A nanobody against a putative pterin-4-alpha-carbinolamine dehydratase

The nanobody covered a surface formed by two helical stretches and the adjoining N-terminal segment of its target, a putative pterin-4-alpha-carbinolamine dehydratase from Micromonosporaceae. Nonpolar side chains lay there among acidic and basic ones. All structures and outcomes described here were computed predictions, and real binding may differ.

Target sequence: MRALFGGRAKHDYLSDALTLLSGWTREGEQIRRTLVIDDTQHAALTERVKVVADALHLRPEISRRADRTQIRVGHGQEPLSEGEVLLAARIEDAYRAVTQS

Starting nanobody sequence: QVQLVESGGGLVQPGGSLRLSCAASGFQLDDHIMIWVRQAPGKGPEWIAYILGGLQGPRDDSTKGRFTISRDNAKNTLYLQMTSLKPEDTALYYCARPSLSESGPDYRGPGTQVTVSS

Predicted complex (target, then binder):
Amino acid sequence: MRALFGGRAKHDYLSDALTLLSGWTREGEQIRRTLVIDDTQHAALTERVKVVADALHLRPEISRRADRTQIRVGHGQEPLSEGEVLLAARIEDAYRAVTQS
Amino acid sequence: QVQLVESGGGLVQPGGSLRLSCAASGFQLDDHIMIWVRQAPGKGPEWIAYILGGLQGPRDDSTKGRFTISRDNAKNTLYLQMTSLKPEDTALYYCARPSLSESGPDYRGPGTQVTVSS
């Protein structure tokens, strides 16, 4: 039935999944993405992220300073959930869509 | 009910190609991390490829450049395109939906056999 992973600890899979999110920085129990994008791209990205986050019942933090948009996922008080890792991956999809040439 | 069913395996000569399919039911593939795992005779399972949202790739350098994972959300089907096959690729291949939490269930299919014989 479950012989898939030979008894490996499940936290290894979360760590592996996080290594696939190039561009995201781990800060304790949060992950952060910093993007250099213009005001139009920032607005479009924010709307796309809001839709995905709402569907996942999550509240990422989005901030803007000059040409930098920063997105933080996770509460900092609890380990990252599967949904939070998926949200980060969906944010990468949104970023690609907004910046695709 | 969650179900995963693989197909597309078979006997192929070294240097050949195969495309494996994994039909999913009971859930949407794009809502979860999905992986391909292989298990060769006398060896433990090996996680070889992943897809997580729009992120995808080989997990293991030994298959880098030869295996490509993809997903068709309309068909709810996961694929593994295999090229430049070697005898060392002989294994049972299956798709899986692992849980990232200790308490969540893992799901896998029965697998499809790939045999690369010279």

Residues are numbered sequentially along each chain, without an antibody numbering scheme. Initially, the binder's first binding loop, CDR1, met target Arg90. CDR2 lay against target Leu20, Leu21, Leu86 and Ala89, while CDR3 set Leu100 among target Tyr13, Leu14, Glu82 and Val85. Each step made substitutions in the parent, the best binder up to that point, and was compared with it.

The first step, p.Ser101Asp in CDR3, reduced predicted binding. The serine had only grazed target Lys10, and the variant could not be placed reliably on the target. An acid near a lysine might have been expected to help, so this contact did not explain the loss.

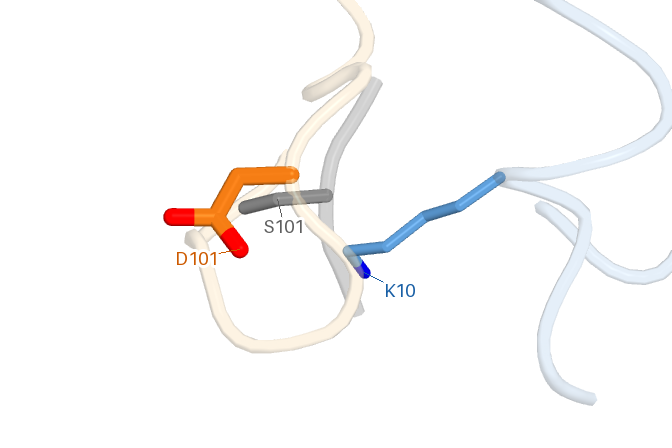
The p.Ser101Asp site beside target Lys10, with the old side chain gray, the new one orange and target residues blue, as in all close-ups. These views use one predicted model apiece and draw its polar contacts as dashes; a bond that most other predictions lack is treated as absent in the text.

With p.Gly53Ile in CDR2, the design ranked lower. The glycine had sat lightly against target Leu86, Ala89, Arg90 and Asp93, and no dependable pose emerged with isoleucine. A bulky, branched side chain probably needed more room than this helical face offered.

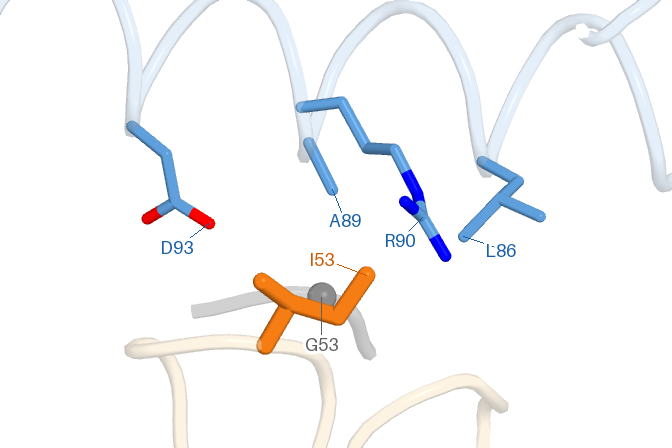
The p.Gly53Ile site facing target Leu86, Ala89, Arg90 and Asp93.

Next came p.Gly53Ala/p.Pro98Ile/p.Ser99Asp/p.Glu102Arg, and the modelled interface improved greatly. Binder Ala53 now rested on target Ala89. In CDR3, Ile98 packed against target Tyr13, whereas the proline had merely brushed target Glu82. Binder Ser99 and Glu102 had both made slight contact with target Lys10; the new Asp99 lay near the like charge of target Glu82, and Arg102 scarcely reached target Ala3.

Elsewhere, binder Trp47 gained a hydrogen bond to target Tyr13, binder Pro105 settled against the same tyrosine, and binder Tyr50 took over from Trp47 in packing against target Asp16. Binder Ile35 and Pro45 lost their contact with target Phe5. Better nonpolar packing around target Tyr13 and Ala89 plausibly drove the gain, though no single substitution could be credited. All four were carried forward.

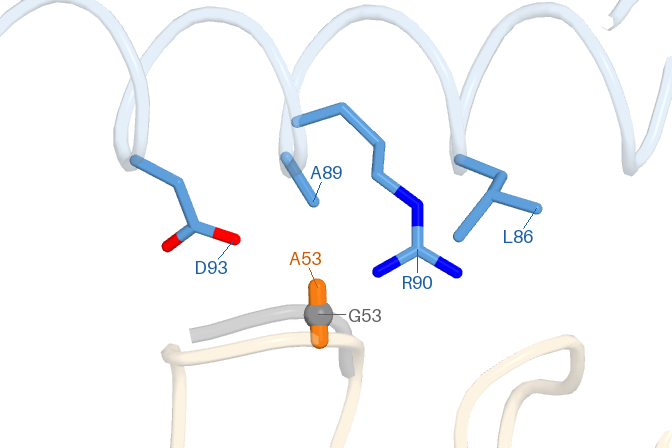
The p.Gly53Ala site with target Leu86, Ala89, Arg90 and Asp93.

In this new parent, p.Gly54Asn in CDR2 made predicted affinity much lower. The glycine had skimmed target Asp93 and Arg96, and the variant had no trustworthy placement. Glycine permits tight turns and close approaches, either of which the loop may have needed here.

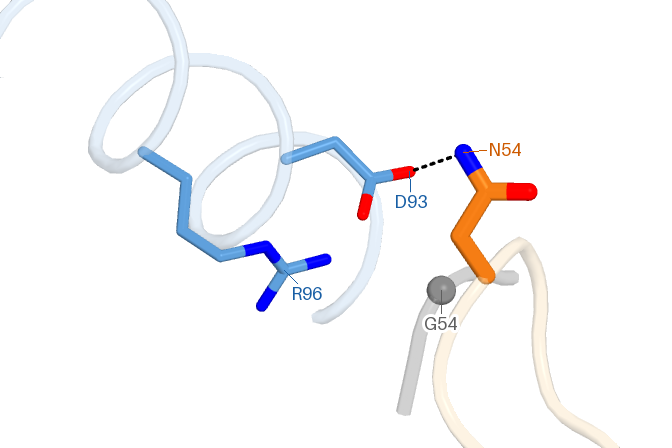
The p.Gly54Asn site near target Asp93 and Arg96.

After p.Pro105Val in CDR3, the modelled interface deteriorated sharply. The proline had lain against target Phe5 and Tyr13, while the valine variant's pose was uncertain. Proline fits well against aromatic rings and restrains the backbone, and valine, although also nonpolar, probably could not fill both roles.

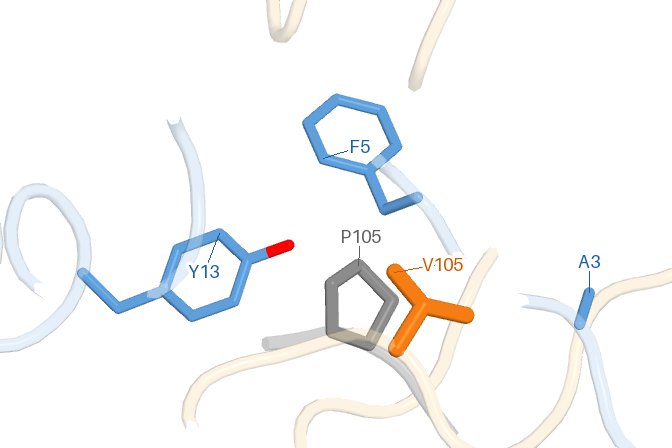
The p.Pro105Val site with target Ala3, Phe5 and Tyr13.

The CDR1 substitution p.Ile33Val ranked far lower. Isoleucine had lightly touched target Ala17, Glu82 and Val85, of which valine reached only Ala17. Binder Asp30 gained a salt bridge to target Arg90, but binder Trp47 lost its hydrogen bond to target Tyr13, and binder Arg59 its packing against target Asp16. The missing methyl group may have helped seat the surrounding interface.

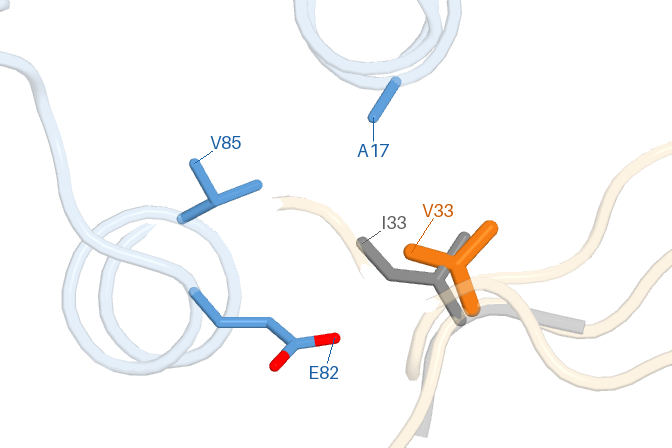
The p.Ile33Val site among target Ala17, Glu82 and Val85.

The step p.Asp106Met in CDR3 left predicted binding essentially unchanged. The aspartate's backbone had hydrogen-bonded to that of target Ala3, whereas methionine found no steady partner. The pose shifted: binder Trp47 traded its contacts with target His11 and Tyr13 for packing against target Asp16, which binder Tyr50 lost, and binder Leu100 gained a backbone hydrogen bond to target Glu82. These changes apparently balanced, and the parent was kept.

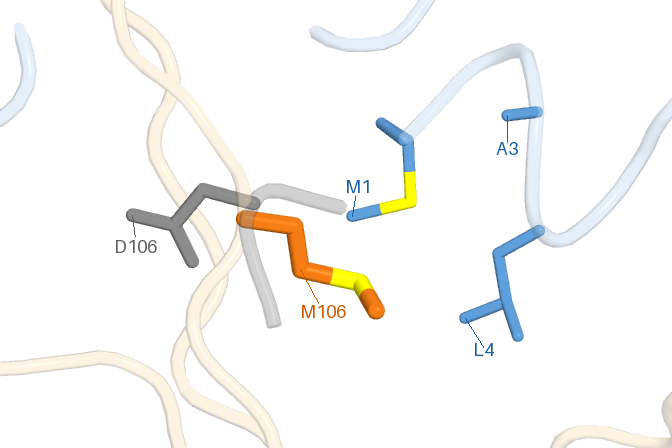
The p.Asp106Met site with target Met1, Ala3 and Leu4.

Combining p.Asp30Ser/p.Tyr50Trp/p.Asp99Asn/p.Ser103Arg greatly reduced predicted binding. In the parent, Tyr50 of CDR2 had hydrogen-bonded to target His11 and Asp16 and packed against target Tyr13, Asp16 and Leu20. Binder Asp30 had bonded through its backbone to target Arg90, binder Asp99 had neighboured target Glu82, and binder Ser103 had grazed target His11 and Tyr13. The variant yielded no reliable complex. Tryptophan, larger than tyrosine and lacking its hydroxyl, was a reasonable suspect, but its effect was not isolated.

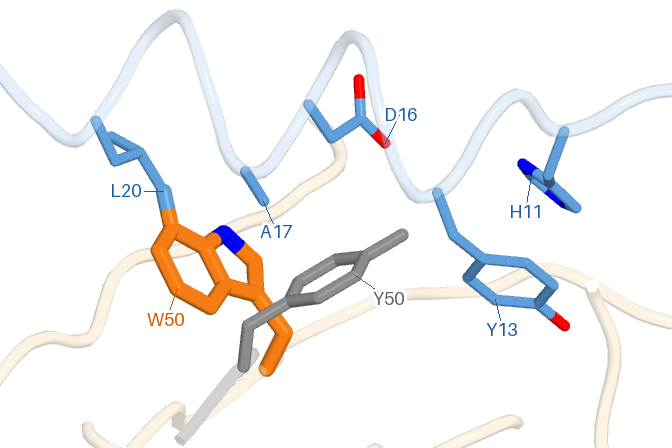
The p.Tyr50Trp site with target His11, Tyr13, Asp16, Ala17 and Leu20.

For p.Leu52Ile/p.Gln56Tyr/p.Leu100His/p.Tyr107Glu, predicted affinity was far lower. Binder Leu52 had covered target Val85, Leu86 and Ala89, and binder Leu100 had nestled among target Tyr13, Leu14, Glu82 and Val85. Binder Tyr107 had packed against and hydrogen-bonded to target Arg2, while binder Gln56 hardly met target Leu20. The new contacts could not be modelled with confidence. Reshaping one well-packed leucine and making another polar could have disrupted the nonpolar centre, although any of the four substitutions might have contributed.

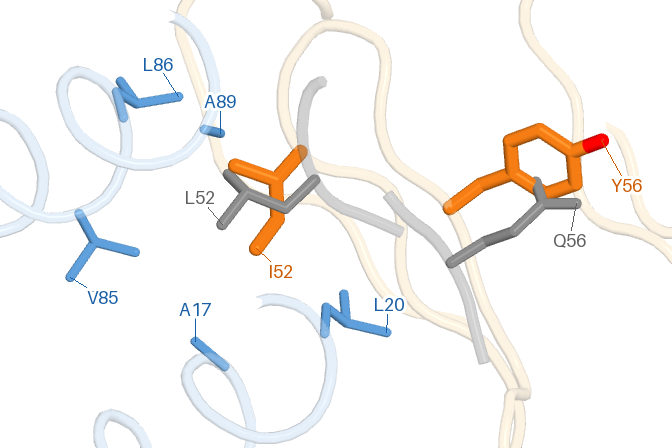
The p.Leu52Ile/p.Gln56Tyr sites with target Ala17, Leu20, Val85, Leu86 and Ala89.

With p.Asp31Lys/p.Ile33Tyr/p.Ala53Tyr/p.Leu55Ile, spanning CDR1 and CDR2, the modelled interface deteriorated severely. Binder Asp31 had formed a salt bridge with target Arg90, binder Leu55 had lain on target Leu20, Leu21 and Ala89, and binder Ile33 and Ala53 had faced target Val85 and Ala89, respectively. No convincing pose remained. Charge reversal beside the arginine and crowding by two tyrosines were both plausible causes, but could not be separated.

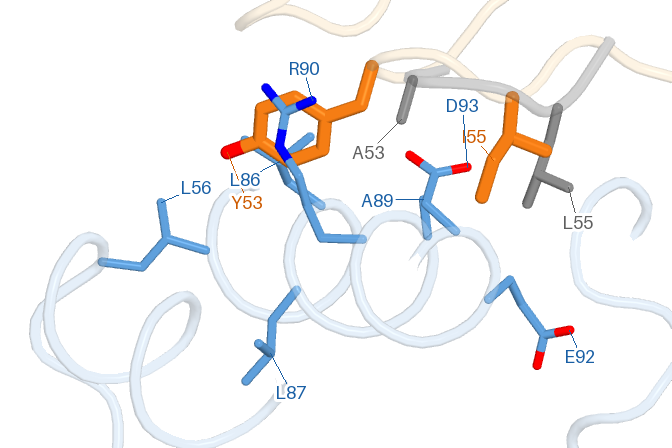
The p.Ala53Tyr/p.Leu55Ile sites, overlaid on the parent's pose, with target residues including Leu86, Ala89, Arg90, Glu92 and Asp93.

The design carrying p.Asp31Tyr/p.Gln56Tyr/p.Gly57Ala/p.Ser103Leu ranked much lower. It lacked the acid that had paired with target Arg90, and its position on the target was unresolved. The other replaced residues had made only glancing contacts, binder Gln56 and Gly57 with target Leu20 and binder Ser103 with target His11 and Tyr13. Loss of the salt bridge may therefore have mattered, though so may changes in loop shape.

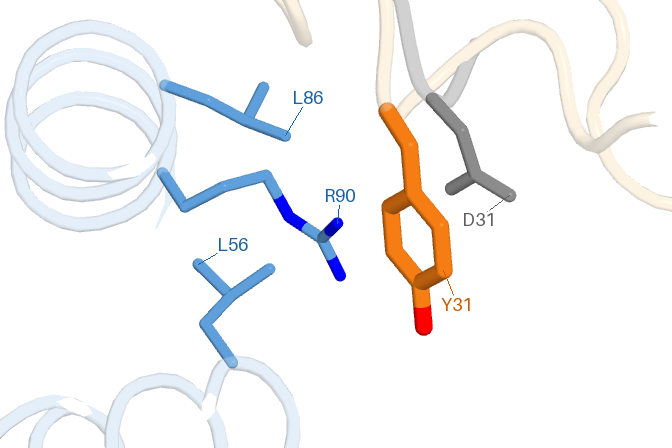
The p.Asp31Tyr site with target Leu56, Leu86 and Arg90.

On its own, p.Leu52Phe in CDR2 strongly reduced predicted binding. Leucine had fitted against target Val85, Leu86 and Ala89, but phenylalanine gave no credible pose. This patch seemed to select for shape as well as nonpolar character, leaving little room for a rigid ring.

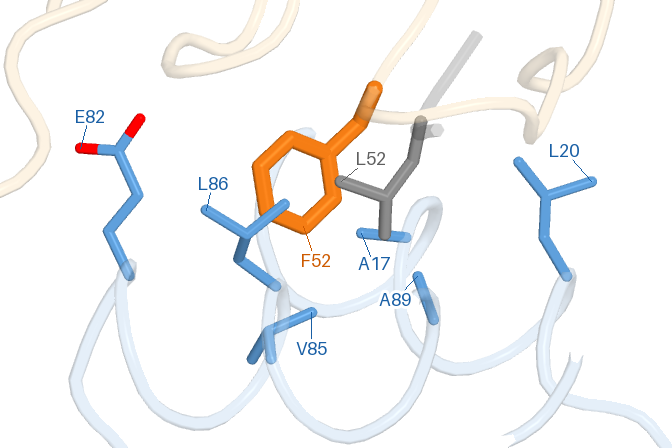
The p.Leu52Phe site with target Ala17, Leu20, Glu82, Val85, Leu86 and Ala89.

The CDR3 substitution p.Ser103Asn improved predicted binding. Where serine had only brushed target His11 and Tyr13, asparagine hydrogen-bonded to the backbone of both. Its amide reaches farther and can both donate and accept hydrogen bonds, which likely suited the accessible backbone where the target's loop entered a helix. This design became the parent.

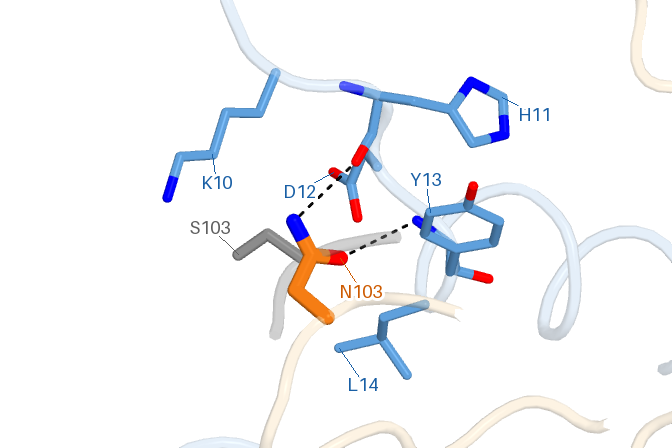
The p.Ser103Asn site alongside target Lys10, His11, Asp12, Tyr13 and Leu14.

After p.His32Tyr/p.Ala53Thr, predicted affinity was much lower. Tyr32 in CDR1, like the histidine before it, scarcely touched target Glu82, while binder Thr53 added target Arg90 to the alanine's contact with target Ala89. However, binder Leu52 lost its packing against target Val85 and Leu86, as did binder Arg59 against target Asp16. The larger side chains may have eased CDR2 away from the surface.

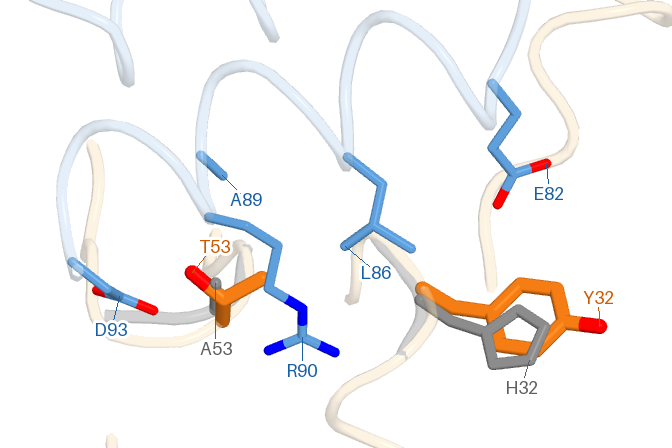
The p.His32Tyr/p.Ala53Thr sites with target Glu82, Leu86, Ala89, Arg90 and Asp93.

The step p.Leu52Val/p.Leu55Lys/p.Arg59Lys/p.Asn103Met ranked far below the parent. It shortened the side chain covering target Val85, Leu86 and Ala89, and put a charge where binder Leu55 had met target Leu20, Leu21, Ala89 and Glu92. It also replaced binder Arg59, which had touched target Thr19 and formed a salt bridge with target Asp16, and removed the amide bonded to the target's backbone. The variant could not be confidently positioned, and several losses may have acted together.

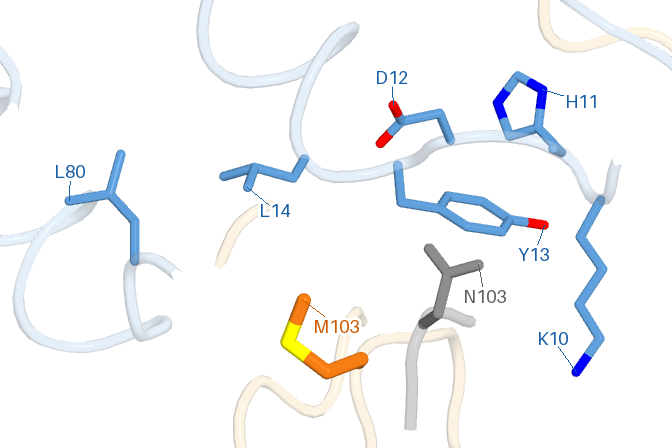
The p.Asn103Met site, overlaid on the parent's pose, with target Lys10 through Leu14 and Leu80.

When p.Ala53Thr was made alone, the modelled interface deteriorated. Threonine again touched target Arg90 as well as Ala89, so extra contact did not mean a better fit. As with isoleucine earlier, branching next to the backbone probably crowded the site. The loss was smaller than with p.His32Tyr/p.Ala53Thr, suggesting that the tyrosine had added a cost in that pair.

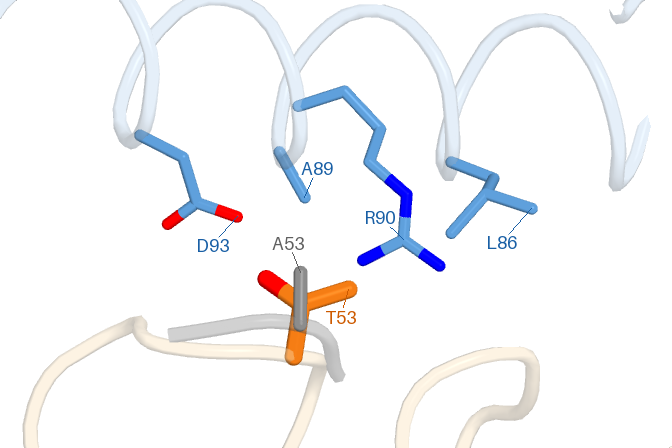
The p.Ala53Thr site facing target Leu86, Ala89, Arg90 and Asp93.

With p.Gln56Thr/p.Asp99Asn, predicted affinity was higher. Thr56 in CDR2 grazed target Leu20 just as glutamine had. In CDR3, neutral Asn99 lightly touched target Glu82, where aspartate had placed a like charge. Relief of that repulsion was the likelier explanation, though neither substitution was tested alone, and the earlier loss involving p.Asp99Asn presumably arose from its companions. Both substitutions were kept.

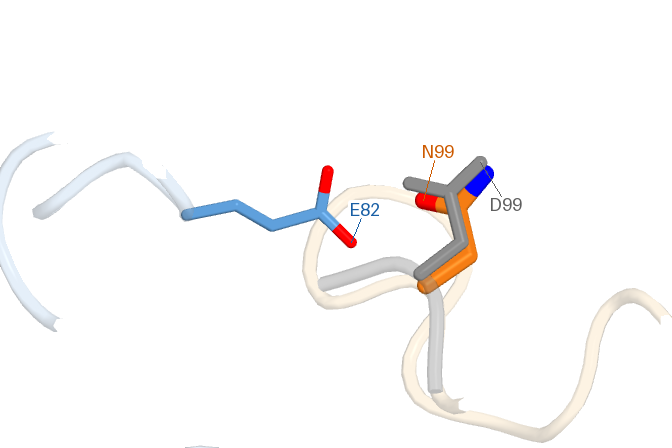
The p.Asp99Asn site beside target Glu82.

That step produced the best design overall, p.Gly53Ala/p.Gln56Thr/p.Pro98Ile/p.Ser99Asn/p.Glu102Arg/p.Ser103Asn, which ranked far higher than the start and had a confidently predicted interface.

Final nanobody sequence: QVQLVESGGGLVQPGGSLRLSCAASGFQLDDHIMIWVRQAPGKGPEWIAYILAGLTGPRDDSTKGRFTISRDNAKNTLYLQMTSLKPEDTALYYCARINLSRNGPDYRGPGTQVTVSS

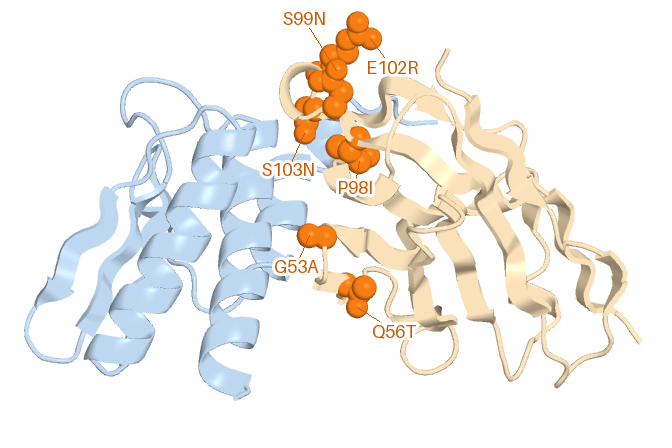
The whole final complex, with the target pale blue, the binder pale orange and side chains that differ from the start as orange spheres.

Taken together, the predictions favored closely fitted nonpolar side chains across the target's helices: binder Leu52 on target Val85, Leu86 and Ala89, binder Leu55 on target Leu20 and Leu21, and a small alanine at binder position 53 against target Ala89. Target Tyr13 formed a second centre, surrounded by binder Trp47, Tyr50, Ile98, Leu100 and Pro105.

Around this packing, they favored an acid at binder position 31 for target Arg90, a tyrosine at 50 to hydrogen-bond to target Asp16, an asparagine at 103 for the backbone of target His11 and Tyr13, and probably a neutral residue at 99 beside target Glu82. Binder Asp30 and Arg59 added hydrogen bonds to target Arg90 and Thr19, respectively. Several of these preferences rested on modelled contacts and combined substitutions only. Single substitutions gave the clearest guide to what the predictions disfavored in the binder: branched side chains at 53, an aromatic ring at 52, an acid at 101, shortening Ile33, and giving up Gly54 or Pro105.